# A minibinder for a tyrosine phosphatase domain, step by step

Target sequence: MPQELDNLQPYPVEILPAKLYMGNFKQACDQQILKDLKIKAQVNISEQPAALFAEDKLLHISVPDSPSADLFSSFPTICHFIDAQLNYGALLVFSSLGISRSSTVTMAYLMHSSQFSLKEAWEYVQKCKTNMRPNRGFVKQLSDWETQIYGTTITDISEPNY

Starting binder sequence: MPLAIFLNPERYDPGVSSDAEAQRKKFARIDDLLGRDDDAALELADQIEREAEAFRKKHGNHPLYYDMMTLTKLARRRVRLARERRRQ

Co-folded model of the target and the binder:
Amino acid sequence: MPQELDNLQPYPVEILPAKLYMGNFKQACDQQILKDLKIKAQVNISEQPAALFAEDKLLHISVPDSPSADLFSSFPTICHFIDAQLNYGALLVFSSLGISRSSTVTMAYLMHSSQFSLKEAWEYVQKCKTNMRPNRGFVKQLSDWETQIYGTTITDISEPNY
Amino acid sequence: MPLAIFLNPERYDPGVSSDAEAQRKKFARIDDLLGRDDDAALELADQIEREAEAFRKKHGNHPLYYDMMTLTKLARRRVRLARERRRQ
């Protein structure tokens, strides 16, 4: 399975086996997909509401995919919500296209839950979804999150791949 | 999260599948040791790194080599952070 690029992904990407998935809005609203993957909770990082889950199983952080949008302030809340929900079943993190906002939140969670540096989280998520791409503002916010967790910057985000 | 879940043998070419499975088992052993016998976990990380270098000699700069080295670095970071917390 290494490096196989799918021309079209009908299903959310598996980040943590049977636990954490990353996807787009269409996938998040597809009841058959949710049933197939046993999704019991969702984190919605799009500006559109999705009400397939009760309020205690849905965290909605409404932000645009804009370099000026603030996700950093929500990282602790999002990480604690995911920690709690993964005790009960699989969780889907999604945004409109599943490229920038959802990948940002997923990386922030991996740094929190698994002690990844930003570089390590980036490389891992990219292996799972090769076209993922946080916008430049979110890259800076992820670097700030790394610094908050570790007390120092580990990843040099001036390198070309960021 | 357990280190072993980050090394999936199915994500590599079949030619290294048995190597990937063998190393995943060692990371699962590290997962069992972390927090219970950190020195043994670090010793196993050293062994994995030696085997990763032997693997690189045979297969070159293969994705499995990089994944092994990334995960041993992560194991060492987890031990360091746990020791810092106990000191405080």

The target is a tyrosine-protein phosphatase domain-containing protein from Archelosauria. The site combines hydrophobic and aromatic residues (Leu16, Leu110, Phe116, Tyr124, Tyr150), a polar stretch from Ser113 to Gln115, and the charges of Glu14, Glu120 and Lys127. The 88-residue binder meets it with an N-terminal loop and its third helix.

All structures and outcomes here are model predictions, untested in the laboratory. Each step mutates the parent sequence, meaning the best design up to that point.

## 1. M1Q/I5A

Is M1Q/I5A predicted to enhance affinity, reduce it or be neutral?

Result: It is predicted to reduce affinity sharply, and no reliable complex emerges. In the binder's loop, Met1 rests against target Leu16 and makes a backbone hydrogen bond with Ser113, while Ile5 grazes Leu16 and Pro17. Glutamine is more polar and alanine smaller, so together they may leave this hydrophobic patch poorly covered.

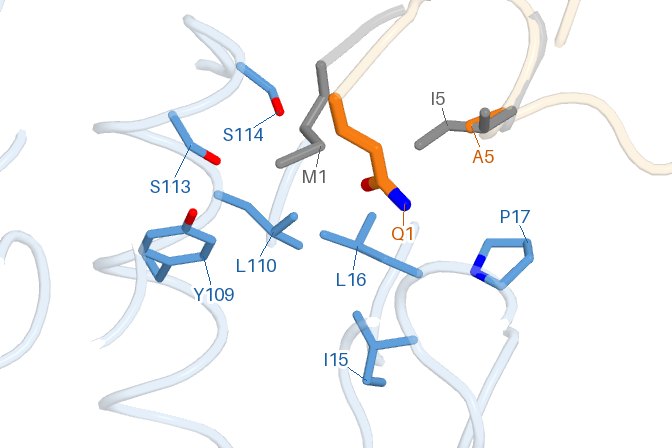
M1Q/I5A laid onto the parent's pose near target Leu16, Pro17 and Ser113, with old side chains gray, new ones orange and target residues blue. In every panel, a dashed line is a polar contact in that particular model; the discussion ignores those that don't recur across predictions.

## 2. I5W/F6M

Should I worry about what I5W/F6M does to binding?

Result: Yes, binding is predicted to worsen greatly, with no dependable placement of the binder. Its Phe6 nestles among target Leu16, Leu110, Ser114, Phe116 and Tyr124. Flexible methionine may fill that space less well, or tryptophan may be too bulky at position 5.

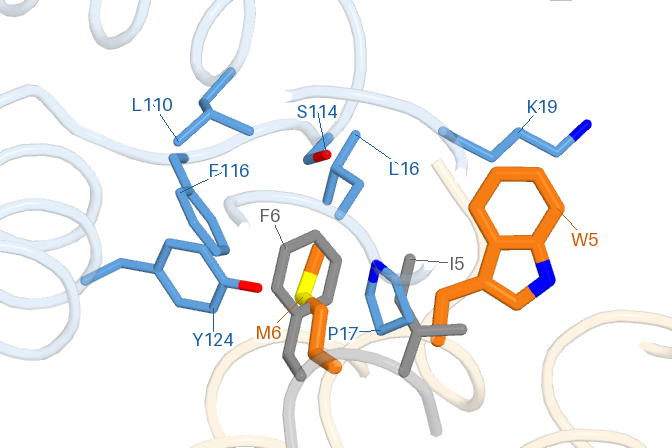
I5W/F6M with target Leu16, Pro17, Leu110, Phe116 and Tyr124.

## 3. R36K/L74F

Does R36K/L74F improve binding, or is it a liability?

Result: It is a serious liability in the prediction, leaving the docking uncertain. Binder Arg36 lies in a loop without lasting target contact, and lysine keeps its charge. Leu74, on helix 3, lies against target Gln115 and Phe116, so crowding by the larger ring is the likelier explanation.

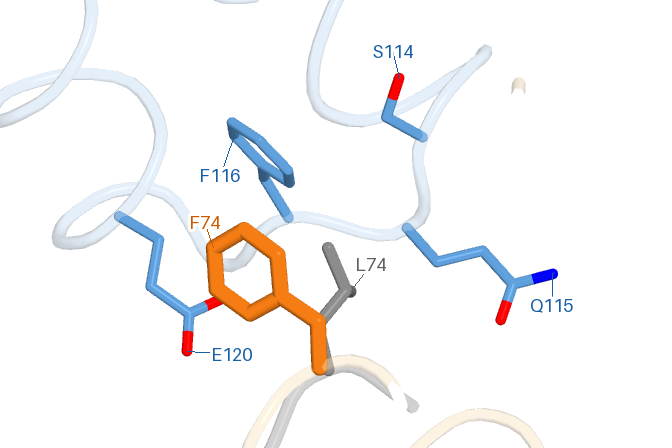
L74F with target Gln115, Phe116 and Glu120.

## 4. M1L/E84K

True or false: compared with the parent sequence, M1L/E84K changes binding very little.

Result: False; predicted binding improves. Binder Leu1 keeps the Leu16 contact and the backbone bond to target Ser113, and now also packs against that serine. Ile5 settles onto Leu16. Position 84, on helix 3, has no persistent target contact with either charge. Snugger loop packing may help, but the two mutations' shares cannot be separated. Both enter the parent sequence.

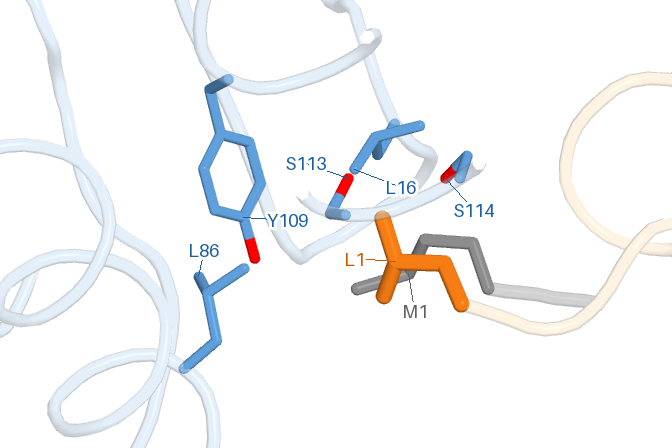
M1L with target Leu16, Tyr109, Ser113 and Ser114.

## 5. R11N/L81D

May I ask whether R11N/L81D reduces the binder's hold on the target?

Result: Yes, the predicted hold is much reduced, and no trustworthy arrangement is found. From the binder's loop, Arg11 hydrogen-bonds to target Tyr124 and the Glu14 backbone, which shorter asparagine may not reach. On helix 3, Leu81 leans on target Gln115 and Tyr150, where aspartate would replace hydrophobic contact with a charge.

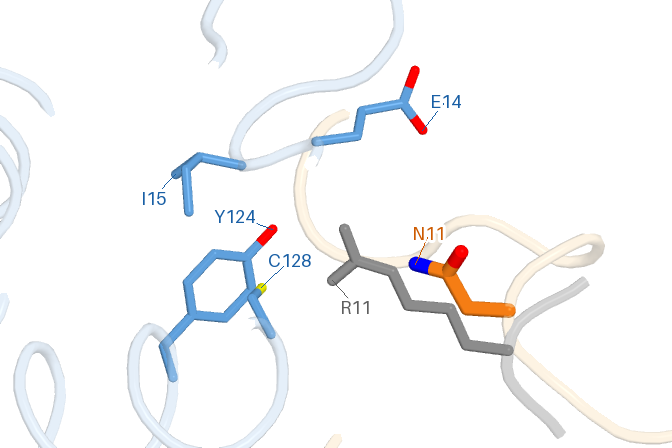
R11N with target Glu14, Ile15, Tyr124 and Cys128.

## 6. R77L/R78F

If R77L/R78F were made, would it lose grip on the target?

Result: Yes, its grip is expected to loosen greatly, and its position becomes uncertain. On binder helix 3, Arg77 forms a salt bridge with target Glu120, bonds to the Gln115 backbone and packs against Tyr150. Arg78 hydrogen-bonds to Gln115 and the Ser114 backbone. Leucine and phenylalanine side chains can make none of these polar links, which probably explains the loss.

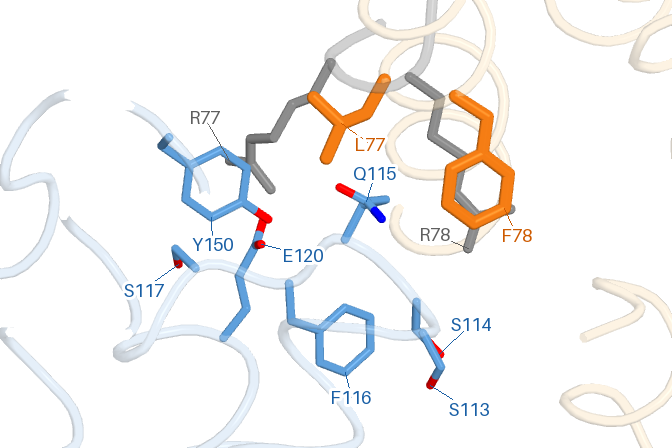
R77L/R78F with target Ser114, Gln115, Glu120 and Tyr150.

## 7. I5L/L74F

Would you class I5L/L74F as affinity-enhancing, affinity-reducing or neutral?

Result: Strongly affinity-reducing, according to the model, with no credible complex. Binder Ile5 now lies across target Leu16, Pro17 and Lys19, and leucine keeps its size while shifting the branch point. Phe74 again puts a ring beside target Gln115 and Phe116. Its recurrence makes it suspect, though Leu5 may also fit poorly.

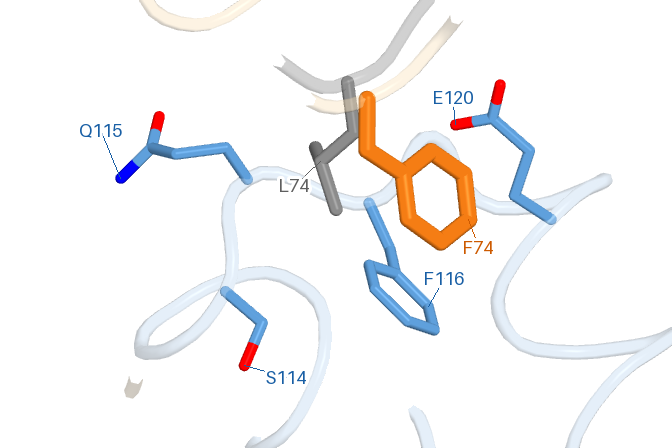
L74F with target Ser114, Gln115, Phe116 and Glu120.

## 8. I5T/L81F

Is I5T/L81F a reason to worry about binding?

Result: Yes, predicted binding falls steeply, and the binder cannot be placed with confidence. Threonine branches like the binder's Ile5 but offers target Leu16 and Pro17 less hydrophobic surface. Phe81 adds bulk where leucine meets target Gln115 and Tyr150. This pair alone cannot show which matters.

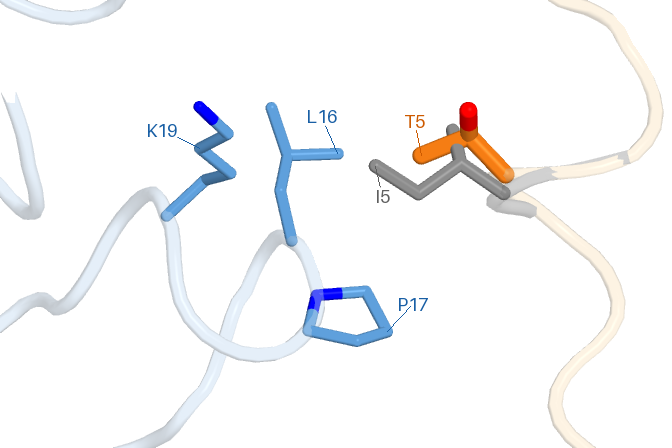
I5T with target Leu16, Pro17 and Lys19.

## 9. L1P/R77Q

Is L1P/R77Q an improvement or a liability?

Result: A major predicted liability, with no convincing binding mode. Proline constrains the binder's first residue, which may disturb its backbone bond to target Ser113 and its fit against Leu16. Glutamine at 77 can still donate hydrogen bonds but lacks the charge to pair with target Glu120.

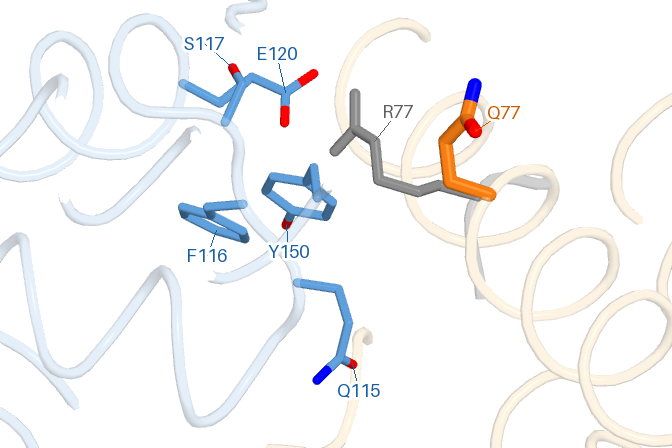
R77Q laid onto the parent's pose near target Gln115, Glu120 and Tyr150.

## 10. L1T/T70H

True or false: L1T/T70H leaves binding much as it is.

Result: False; computed binding deteriorates severely, and the docking is unresolved. Threonine at binder position 1 has less to lay against target Leu16 and Ser113. Thr70, on helix 3, only brushes target Glu120, and a histidine ring there might crowd the interface.

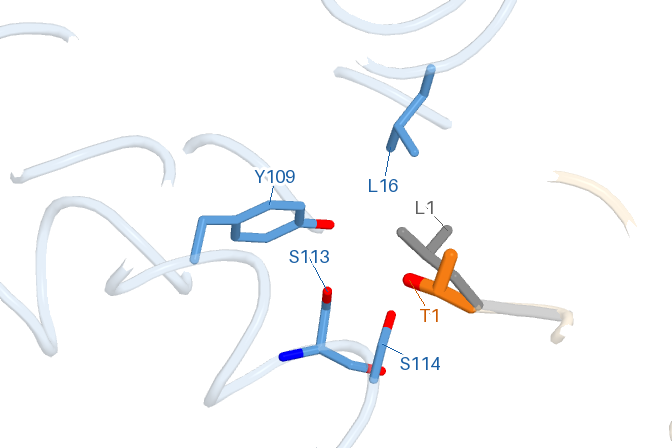
L1T laid onto the parent's pose near target Leu16, Tyr109 and Ser113.

## 11. F6I/L81F

If you don't mind my asking, does F6I/L81F weaken the binder's hold?

Result: No, the predicted hold is about the same, and the parent sequence stays. Binder Ile6 keeps target Phe116 and Tyr124 but gives up Leu16, Leu110 and Ser114. Phe81 touches Gln115 but not Tyr150.

The loop's contacts also shift: Ile5 leaves Leu16, while Leu1 trades its Ser113 contacts for a backbone hydrogen bond to Ser114 and packing against Tyr124. That may compensate. Since Phe81 is tolerated here, I5T looks the likelier cause in step 8.

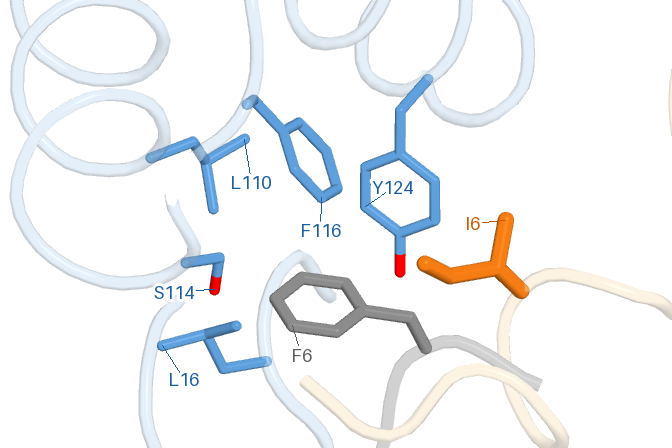
F6I with target Leu16, Leu110, Ser114, Phe116 and Tyr124.

## 12. L1I/D67E

Would an L1I/D67E variant lose grip on the target?

Result: Yes, its modelled grip loosens. Binder Ile1 still touches target Leu16 and Ser113 but lacks the backbone bond, perhaps because it branches next to the main chain. On helix 3, Glu67 preserves aspartate's salt bridge with target Lys127. Binder Arg11, however, loses its bond to the Glu14 backbone and sits near Lys127, where like charges may repel.

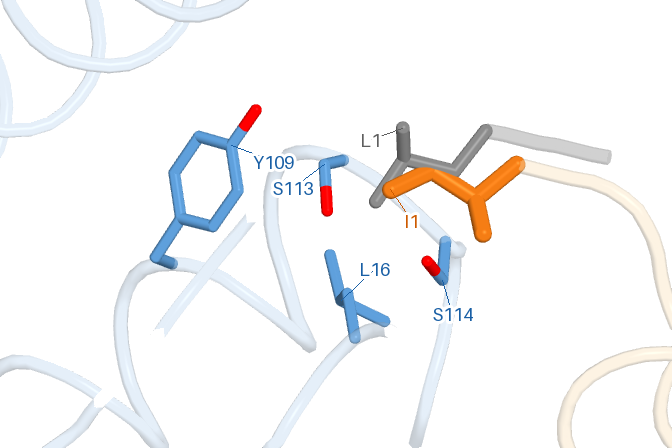
L1I with target Leu16, Tyr109, Ser113 and Ser114.

## 13. L1M/I5A

Does L1M/I5A count as affinity-enhancing, affinity-reducing or neutral?

Result: Heavily affinity-reducing in the prediction, with no reliable pose. Methionine already fits binder position 1 in the starting design, so suspicion falls on Ala5, as it could in step 1. A lone methyl group probably cannot replace isoleucine's coverage of target Leu16, Pro17 and Lys19.

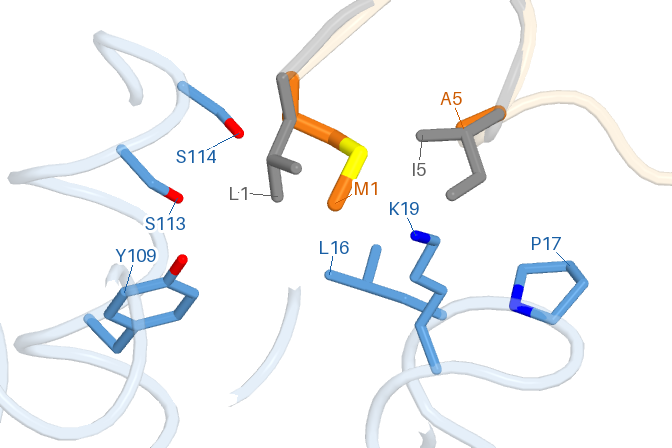
L1M/I5A with target Leu16, Pro17, Lys19 and Ser113.

## 14. F6W/L81W

Should I be concerned about binding with F6W/L81W?

Result: Yes, binding is predicted to be far weaker, and no clear complex forms. Tryptophan's double ring may overfill the space that binder Phe6 occupies among target Leu110, Phe116 and Tyr124. It may also be too large for position 81, beside target Gln115 and Tyr150.

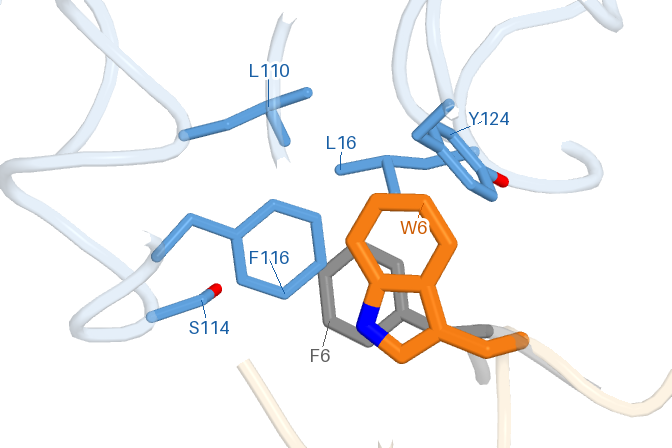
F6W laid onto the parent's pose near target Leu16, Leu110, Phe116 and Tyr124.

## 15. F6Y/T70N

Does F6Y/T70N help binding or hinder it?

Result: It hinders predicted binding badly, leaving the binder's placement in doubt. Tyrosine adds a hydroxyl to binder Phe6, possibly awkward among target Leu16, Leu110 and Phe116. Asparagine at 70 alters only a glancing contact with target Glu120, but it suits helices poorly and cannot be ruled out.

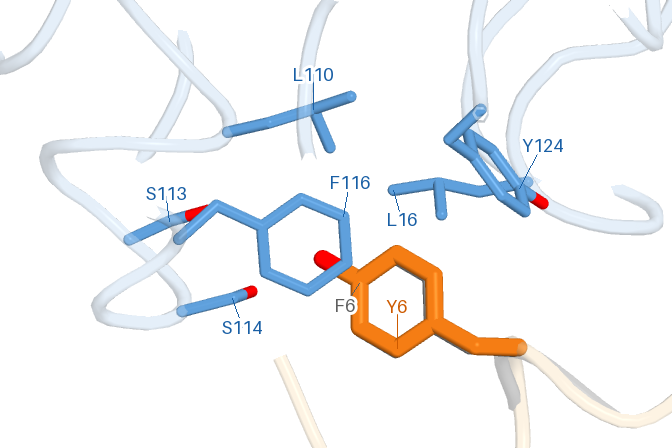
F6Y laid onto the parent's pose near target Leu16, Leu110, Phe116 and Tyr124.

## 16. R11G/L74F

True or false: R11G/L74F makes little difference to binding.

Result: False; predicted binding drops sharply, with no well-defined complex. Glycine removes the binder side chain that reaches target Glu14 and Tyr124, and may loosen the loop. Phe74 has now fared badly with three different partners, suggesting too little room beside target Gln115 and Phe116.

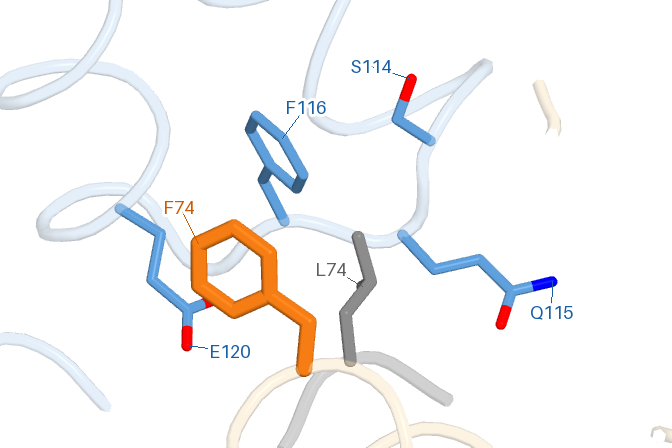
L74F with target Gln115, Phe116 and Glu120.

## 17. N8D/L74I

Could I ask whether N8D/L74I reduces the hold on the target?

Result: No, the predicted hold becomes much firmer. Binder Ile74 keeps target Phe116 and exchanges Gln115 for Glu120, so reshaping this side chain without enlarging it may improve the fit. In the loop, Asn8 only skims target Glu14 and Pro17, while Asp8 brings a negative charge close to Glu14. That apparent repulsion does not explain a gain, and neither mutation is tested alone. Both join the parent sequence.

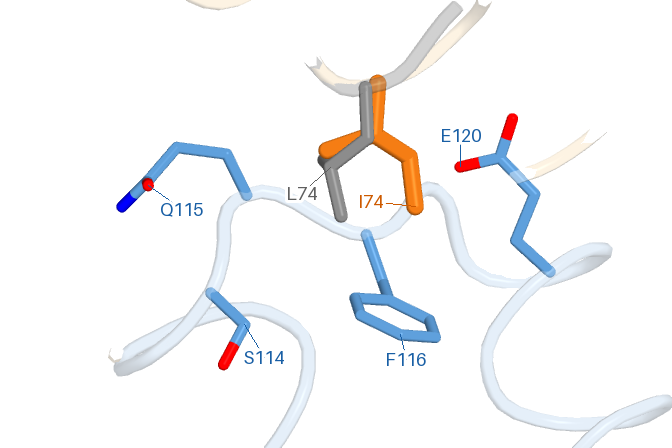
L74I with target Ser114, Gln115, Phe116 and Glu120.

## 18. L1M/H62T

If L1M/H62T were made, would its grip slacken?

Result: No, its expected grip stays about the same, and the parent sequence is kept. Binder Met1 retains target Leu16 and the Ser113 backbone bond, without leucine's extra packing. Loop position 62 has no lasting target contact before or after. Binder Arg11 loses its bond to the Glu14 backbone, while Asp8 no longer sits close to that glutamate, changes that may offset each other. Leucine's advantage at position 1 appears small at most.

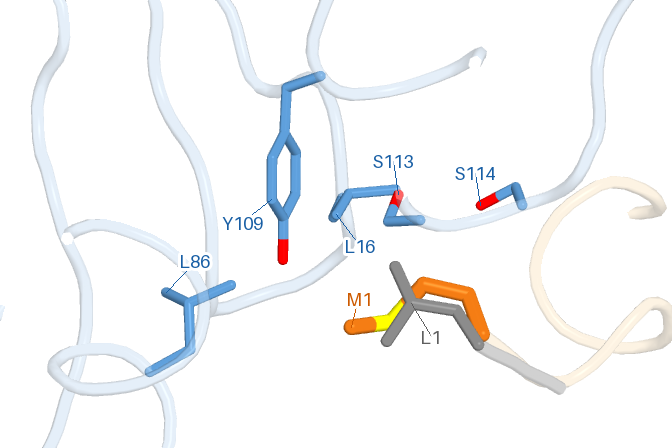
L1M with target Leu16, Tyr109, Ser113 and Ser114.

## What this target wants from a binder

The best design carries M1L/N8D/L74I/E84K and is predicted to bind far better than the starting one, with a confidently modelled interface.

Final sequence: LPLAIFLDPERYDPGVSSDAEAQRKKFARIDDLLGRDDDAALELADQIEREAEAFRKKHGNHPLYYDMMTLTKIARRRVRLARKRRRQ

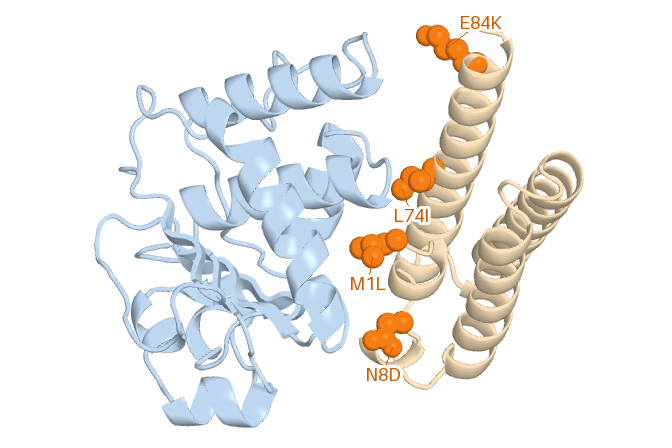
The final complex, with the target pale blue, the binder pale orange and side chains that differ from the start as orange spheres.

In the binder's loop, the predictions favor hydrophobic cover for the target surface around Leu16: leucine or methionine at position 1, backbone-bonded to Ser113, and isoleucine at 5. Phenylalanine at 6 reaches Leu110, Phe116 and Tyr124, though isoleucine is tolerated alongside Phe81. Arg11 supplies a long, positive side chain that bonds to Tyr124 and, in the final design, forms a salt bridge with Glu14.

On helix 3, they favor an acid at 67 facing target Lys127, a small threonine at 70, and aliphatic residues at 74 and 81, with isoleucine against Phe116 and leucine against Tyr150. Arginines at 77 and 78 serve Glu120 and the polar groups of Ser114 and Gln115.

The predictions argue against small or polar residues at 1 and 5, tryptophan at 5, 6 or 81, methionine or tyrosine at 6, phenylalanine at 74, aspartate at 81, and removal of the interface arginines. Because every mutation comes paired with another, these preferences remain inferences.